Sequence changes in a nanobody against a GFA family protein

The nanobody covered a surface of strands and adjoining loops on a GFA family protein from Pseudomonadota. Leucines, an isoleucine, a phenylalanine and a tryptophan lay there among polar residues, including several arginines.

Target sequence: MNANSNSETLNGGCLCGAVRYQLKPPLRPSIACHCGQCRRTSGHYVSATAVSRQNFTLTRSDGLKWYRSSARARRGFCRECGSSLFWSADARDTISIMSGTIDGKTGLRTAAHICVADKGDYYELNPSEPQYDAHEYPPPPDSLPINE

Starting nanobody: QVQLQESGGGLVQAGGSLRLSCAASGNIRRINANGWYRQAPGKERELVASILEFNATNYADSVKGRFTISRDNAKNTVYLQMNSLKPEDTAVYYCAAHQGEVSDYRGLYEEEVEYWGQGTQVTVSS

Structure prediction before any mutation:
């Protein structure tokens, strides 16, 4: 059993407050995704954690809008301030949450970088963190989409 | 191909409470939105409350603080707990559901409703 920090509800939301949520642990470690969609939705790459859907609750949803980014998945964002917040695949029992939208200390660490073949050329990665080329790597069960 | 069955309506005195239930059956894939509408005689049907994915709830201003929508996904049942009832709450209450994609979480719009219940009468006497 993890320490008490893994049993506490985490809160988060968009910049303007029109979207707020709560997460009940356990959270999957953060996965960094460098695919083309993640680059365009963030202006960089995304870092995302995940929880089962039953452990995710919207406490304010006024600003929430979904964009269907592929046949299988949607990306949630705030229509008021533009914050990129969520990724949700229709067939998965999880929801991915952009790690930077969680309030305060998250307790997260980067477990891996995926889709590195599509990485922007304007930054470097920590070589101690595992890297995967999307065309050869099967994604973790709750990762963001690779080339969808 | 989805059927919705309301129950729990009836006659109650002002200040009282009722709990409406709406059970869904049939070819259910995944209901993305549930709602309760009501229609009083001579008035337009109005959204009272909705619950979308991830427990995102919305309420009409006239019922905020008095009514609570909830859902039991294991039973495919949505509830409307109605407290502090007023005579102006008298109406036929309709359960509504939508299985399709929901992109706007401000509520369940009437034009998006795919399935309606037959309605249950709520009468609040003075």
């Amino acid at each position: 059993m993890n320490a008490n920090s893994n049993s506490e509800t985490l809160n988060g939301g968009c910049l303007c407050g029109a979207v707020r949520y709560q997460l009940k642990p356990p959270l999957r470690p953060s996965i960094a995704c460098h695919c083309g969609q993640c680059r365009r939705t963030s202006g960089h790459y995304v870092s995302a954690t995940a929880v089962s859907r039953q452990n995710f609750t919207l406490t304010r949803s006024d600003g929430l809008k979904w964009y269907r980014s592929s046949a299988r998945a949607r990306r949630g964002f705030c229509r008021e301030c533009g914050s990129s917040l969520f990724w949700s695949a229709d067939a998965r029992d999880t929801i991915s949450i952009m790690s930077g939208t969680i309030d305060g200390k998250t307790g997260l660490r980067t477990a891996a970088h995926i889709c590195v073949a599509d990485k922007g050329d304007y930054y470097e990665l920590n070589p101690s963190e595992p890297q995967y080329d999307a065309h050869e790597y099967p994604p973790p069960p709750d990762s963001l989409p690779i080339n969808e | 191909q989805v059927q919705l069955q309301e129950s729990g309506g009836g006659l109650v005195q002002a200040g009282g409470s009722l709990r409406l239930s709406c059970a869904a059956s049939g070819n259910i894939r995944r209901i993305n939105a549930n709602g309760w509408y009501r229609q009083a005689p001579g008035k337009e049907r109005e959204l009272v409350a909705s619950i979308l994915e991830f427990n995102a709830t919305n309420y009409a201003d006239s019922v905020k603080g008095r009514f609570t929508i909830s859902r039991d996904n294991a039973k495919n049942t949505v509830y409307l707990q109605m407290n502090s009832l007023k005579p102006e709450d008298t109406a036929v209450y309709y359960c509504a559901a939508h299985q399709g994609e929901v992109s706007d979480y401000r509520g369940l719009y009437e034009e998006e409703v795919e399935y309606w219940g037959q309605g249950t009468q709520v009468t609040v006497s003075s």

All structures were predicted, and the effect of each replacement was inferred from the modelled interface rather than measured. Numbering ran sequentially along each chain, without an antibody scheme. Each design was built on, and compared with, the best so far, called the reference.

In the starting model, the binder's CDR2 lay against the strand around target L58, CDR3 ran alongside target W66, and CDR1 approached target R53 and D90.

The first design, F54Y+E101Q, left predicted binding about unchanged and was not kept. In CDR2, F54 had rested against target R53, F56, L58 and I95, with a backbone hydrogen bond to L58. Tyrosine retained most of this, losing I95 and adding a hydrogen bond to R53. In CDR3, Q101 hydrogen-bonded to target R68 where E101 had formed a salt bridge. Elsewhere, binder R30 no longer neighbored target R53, and binder Y105 lost its hydrogen bond to target W66. Gains and losses may have cancelled.

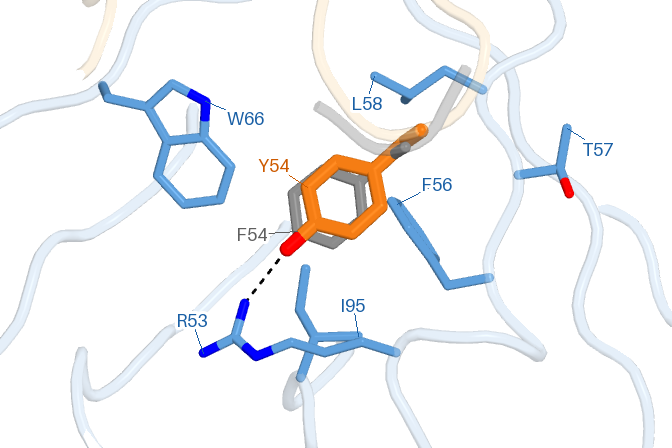
F54Y beside target R53, F56, L58 and I95, with the old side chain gray, the new one orange and target residues blue. In every panel, a dashed line is a polar contact in that particular model; the text counts only contacts that most of the models share.

F54H was predicted to impair binding. The nanobody could not be placed reliably, so its new contacts were unknown. Histidine, smaller and more polar than phenylalanine, probably suited the hydrophobic patch of target F56, L58 and I95 less well.

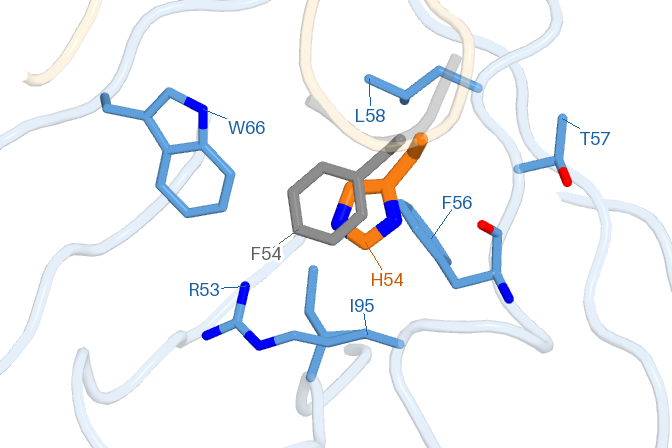
F54H laid onto the reference pose, near target F56, L58 and I95.

With E101F+Y105L, computed binding went down sharply, and no dependable arrangement emerged. The replacements removed both the carboxylate paired with target R68 and the CDR3 ring lying against target L58, S61, L64 and W66. Either loss could have been responsible.

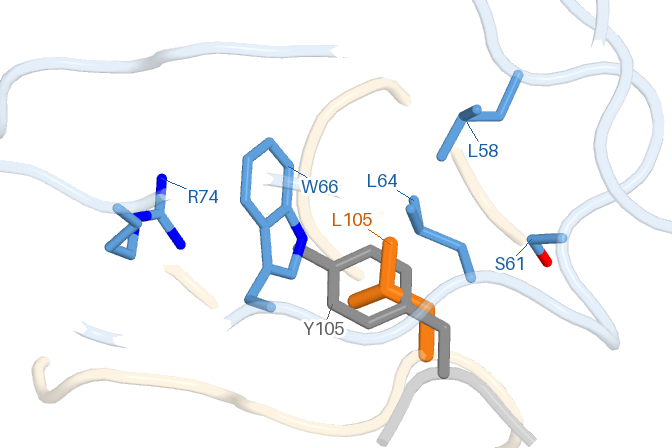
Y105L with target L58, S61, L64 and W66.

The calculation strongly disfavored F54V and left the binding geometry uncertain. Valine is hydrophobic but short and branched, so it probably could not span target F56, L58 and I95 as a large ring could.

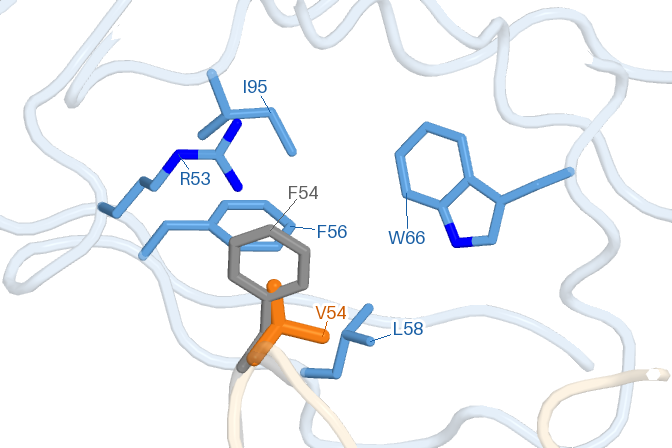
F54V superimposed on the reference pose, with target F56, L58 and I95.

R30Q was predicted to improve binding and became the reference. In CDR1, R30 had hydrogen-bonded to the backbone of target D90, but had also held its positive charge near target R53. The neutral glutamine made no persistent target contact. Relief of repulsion seemed to outweigh the lost hydrogen bond.

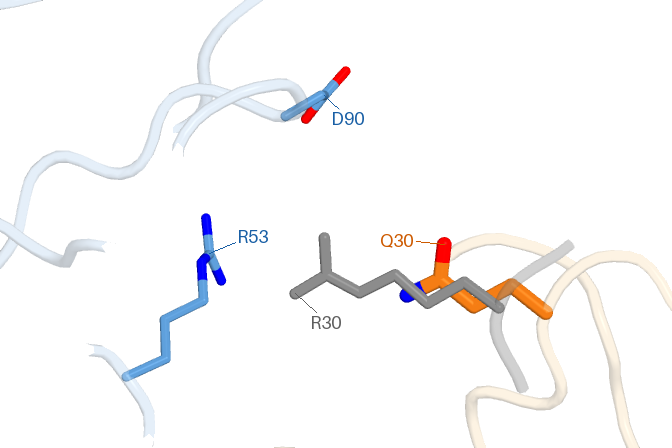
R30Q with target R53 and D90.

Computed binding went up with V102I+E112L, and both CDR3 replacements joined R30Q in the reference. Like the valine before it, I102 only grazed target W66 and R74, while position 112 had no lasting contact with either side chain. The contacts did not explain the gain, and neither replacement could be credited alone.

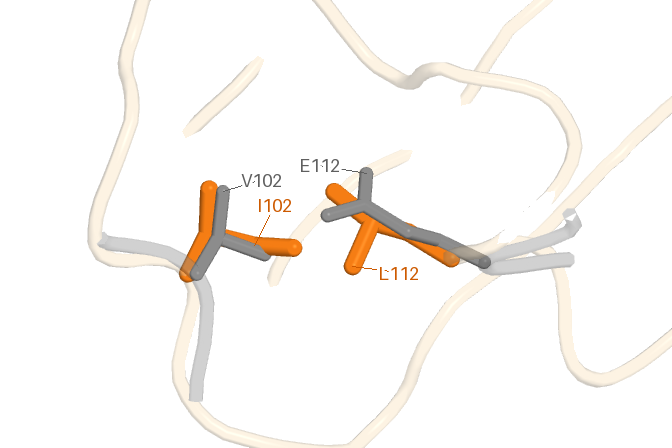
V102I+E112L, with no target residue near enough to draw.

F54D greatly reduced predicted binding and gave no trustworthy model of the complex. A short, charged side chain replaced the ring that had covered target F56, L58 and I95. Burying a carboxylate against nonpolar groups is costly, which probably compounded the lost packing.

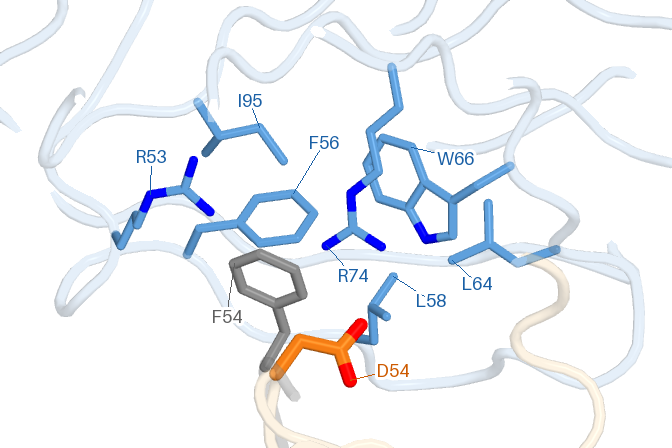
F54D laid onto the reference pose, among target R53, F56, L58 and I95.

E53Y was predicted to be very harmful. In CDR2, E53 had formed a salt bridge with target R74, which neutral tyrosine could not reproduce. With the nanobody's position unresolved, lost attraction was a plausible cause, though the ring's bulk might also have contributed.

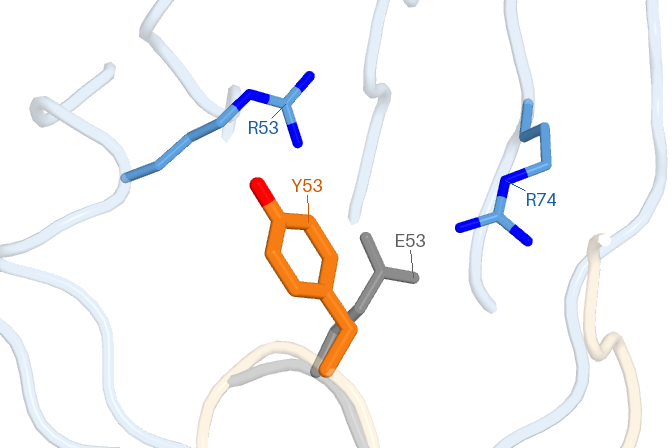
E53Y with target R53 and R74.

E101D+Y105D was strongly disfavored by the calculation, and its contacts could not be assigned. D101 kept the negative charge but had less reach toward target R68. D105 put a charge where tyrosine had covered target L58, L64 and W66. The latter looked more disruptive chemically, but the effects were not separated.

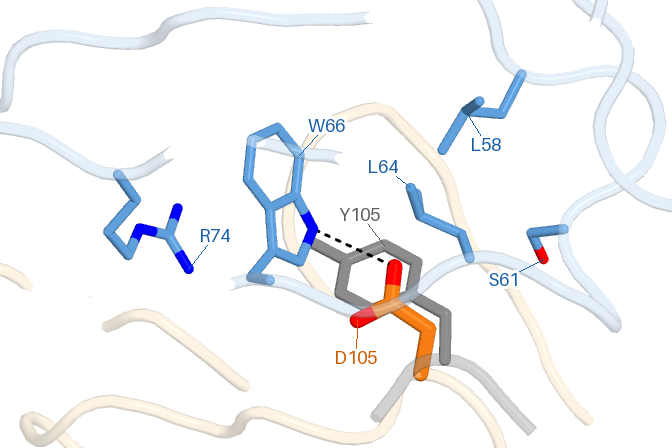
Y105D with target L58, S61, L64 and W66.

Predicted binding was reduced by R106Q. In CDR3, R106 had leaned against target R79 despite their like charges. Glutamine still touched R79, but binder A56 lost its contact with target L58. Unlike at position 30, removing an apparent repulsion did not pay, perhaps because packing loosened elsewhere.

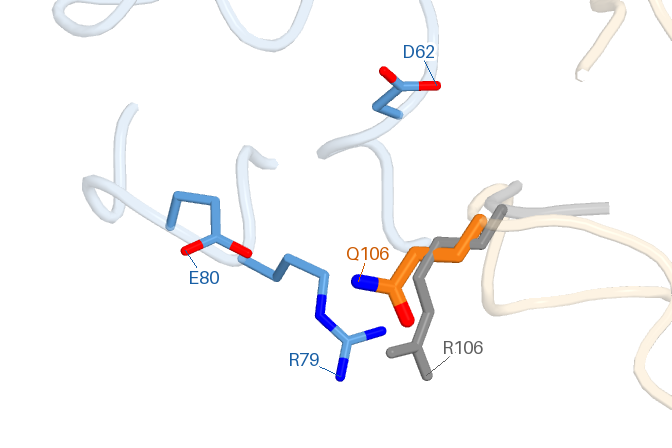
R106Q with target D62, R79 and E80.

N55A was predicted to be harmless, but brought no clear gain and was not retained. In CDR2, N55 had rested on target T57, whereas alanine only brushed target T57 and L58. The asparagine's contact apparently contributed little.

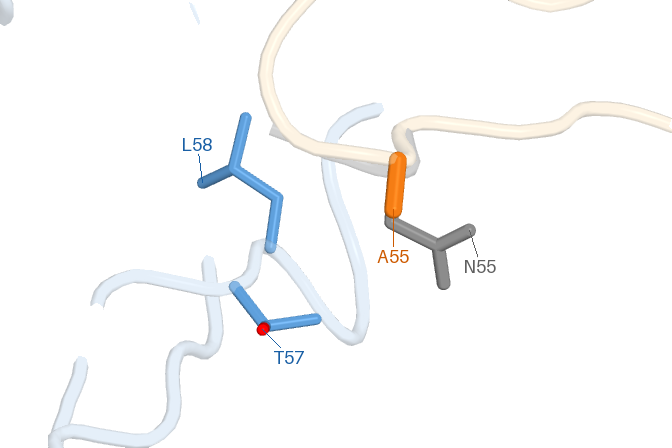
N55A with target T57 and L58.

With D104S, computed binding went down. The salt bridge from this CDR3 position to target R79 gave way to a hydrogen bond. Binder Y105 gained a hydrogen bond to target W66, and binder R106 a salt bridge to target E80, but these apparently did not make up for the original charge pair.

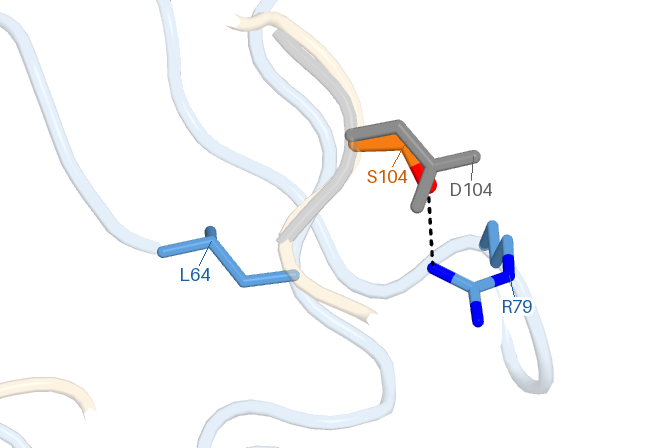
D104S with target L64 and R79.

Y105W was predicted to impair binding severely. Tryptophan still lay against target L58, L64 and W66 and kept the backbone hydrogen bond to L64. However, contact with target S61 disappeared, as did the backbone hydrogen bond between binder F54 and target L58. The larger ring may have displaced CDR2 from its strand.

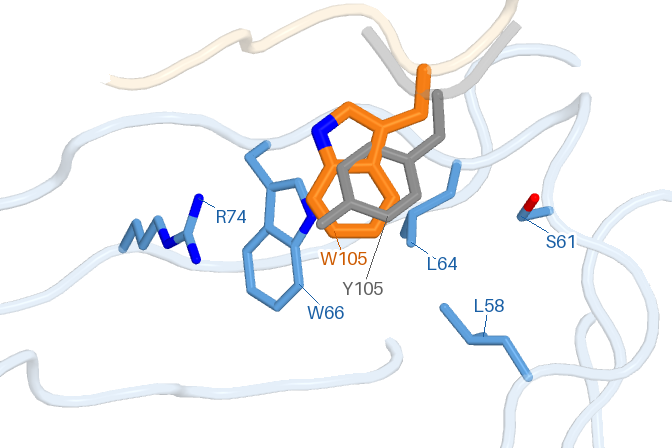
Y105W with target L58, S61, L64 and W66.

The calculation favored Y109P, which was carried into the reference. Neither residue at this CDR3 position touched the target consistently, so the contacts offered no explanation. Proline restricts the backbone and might have steadied the loop in a suitable shape.

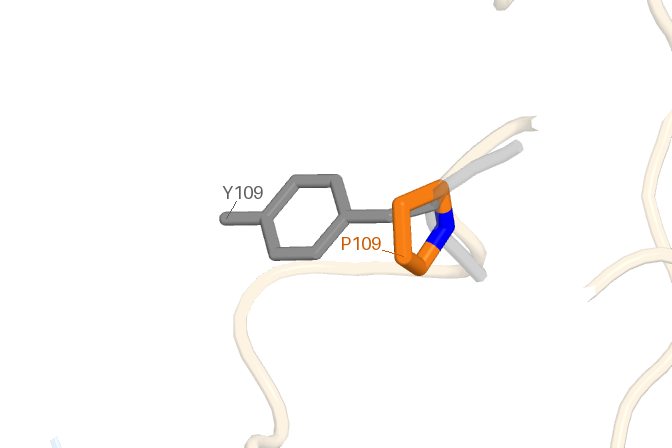
Y109P, with no target residue close enough to show.

After T57V, predicted binding was essentially unchanged, and the reference stood. Both similarly sized side chains only skimmed target S61 from CDR2, suggesting little role for the threonine hydroxyl. Binder F54 lost contact with target I95 at no evident cost.

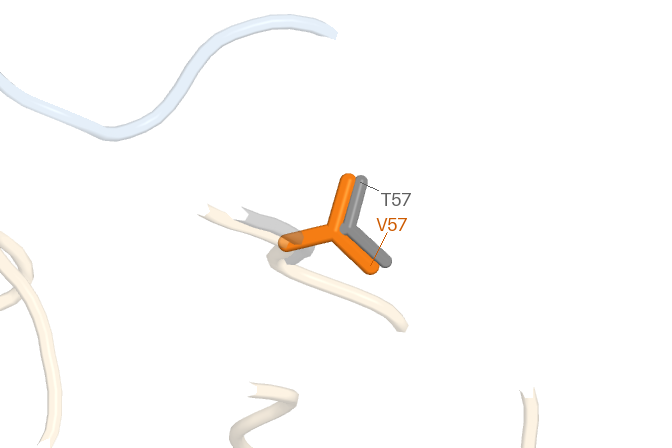
Binder replacement T57V, with no target residue within drawing range.

The best design overall carried R30Q+V102I+Y109P+E112L. Its predicted binding was greatly improved over the start, and its interface was modelled with moderate confidence.

Final nanobody: QVQLQESGGGLVQAGGSLRLSCAASGNIRQINANGWYRQAPGKERELVASILEFNATNYADSVKGRFTISRDNAKNTVYLQMNSLKPEDTAVYYCAAHQGEISDYRGLPEELVEYWGQGTQVTVSS

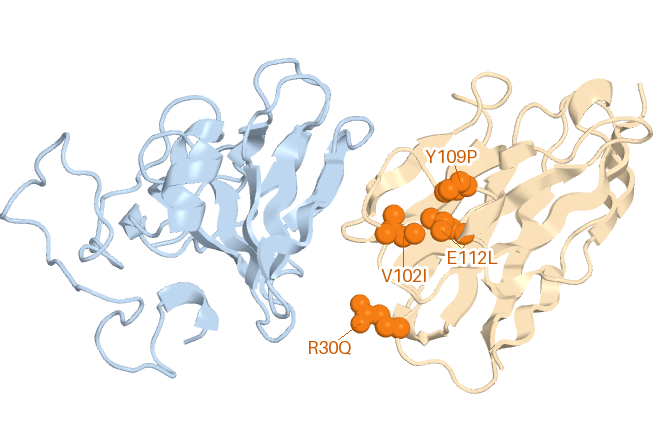
The final complex, with the target pale blue, the binder pale orange and side chains differing from the start as orange spheres.

Taken together, the predictions favored aromatic rings at binder positions 54 and 105, both lying against target L58, supported by backbone hydrogen bonds from binder F54, S103 and Y105 to target L58, W66 and L64, respectively. Phenylalanine suited position 54, and tyrosine was tolerated alongside E101Q, while histidine, valine and aspartate were disfavored. Tyrosine suited position 105. Tryptophan fared badly there, as did leucine and aspartate, though those two were tried only with replacements at 101.

Around these rings, the calculation preferred acidic binder residues E53 and D104 facing target R74 and R79. Binder E101 paired with target R68, although its charge seemed dispensable in one combined design. Glutamine was favored over arginine at binder position 30, near target R53, yet R106 was better kept. The predictions also favored P109 and the I102 and L112 pair in CDR3, despite little direct contact. The changes to avoid were those that substantially resized or charged the two rings, or removed the acids at 53 and 104.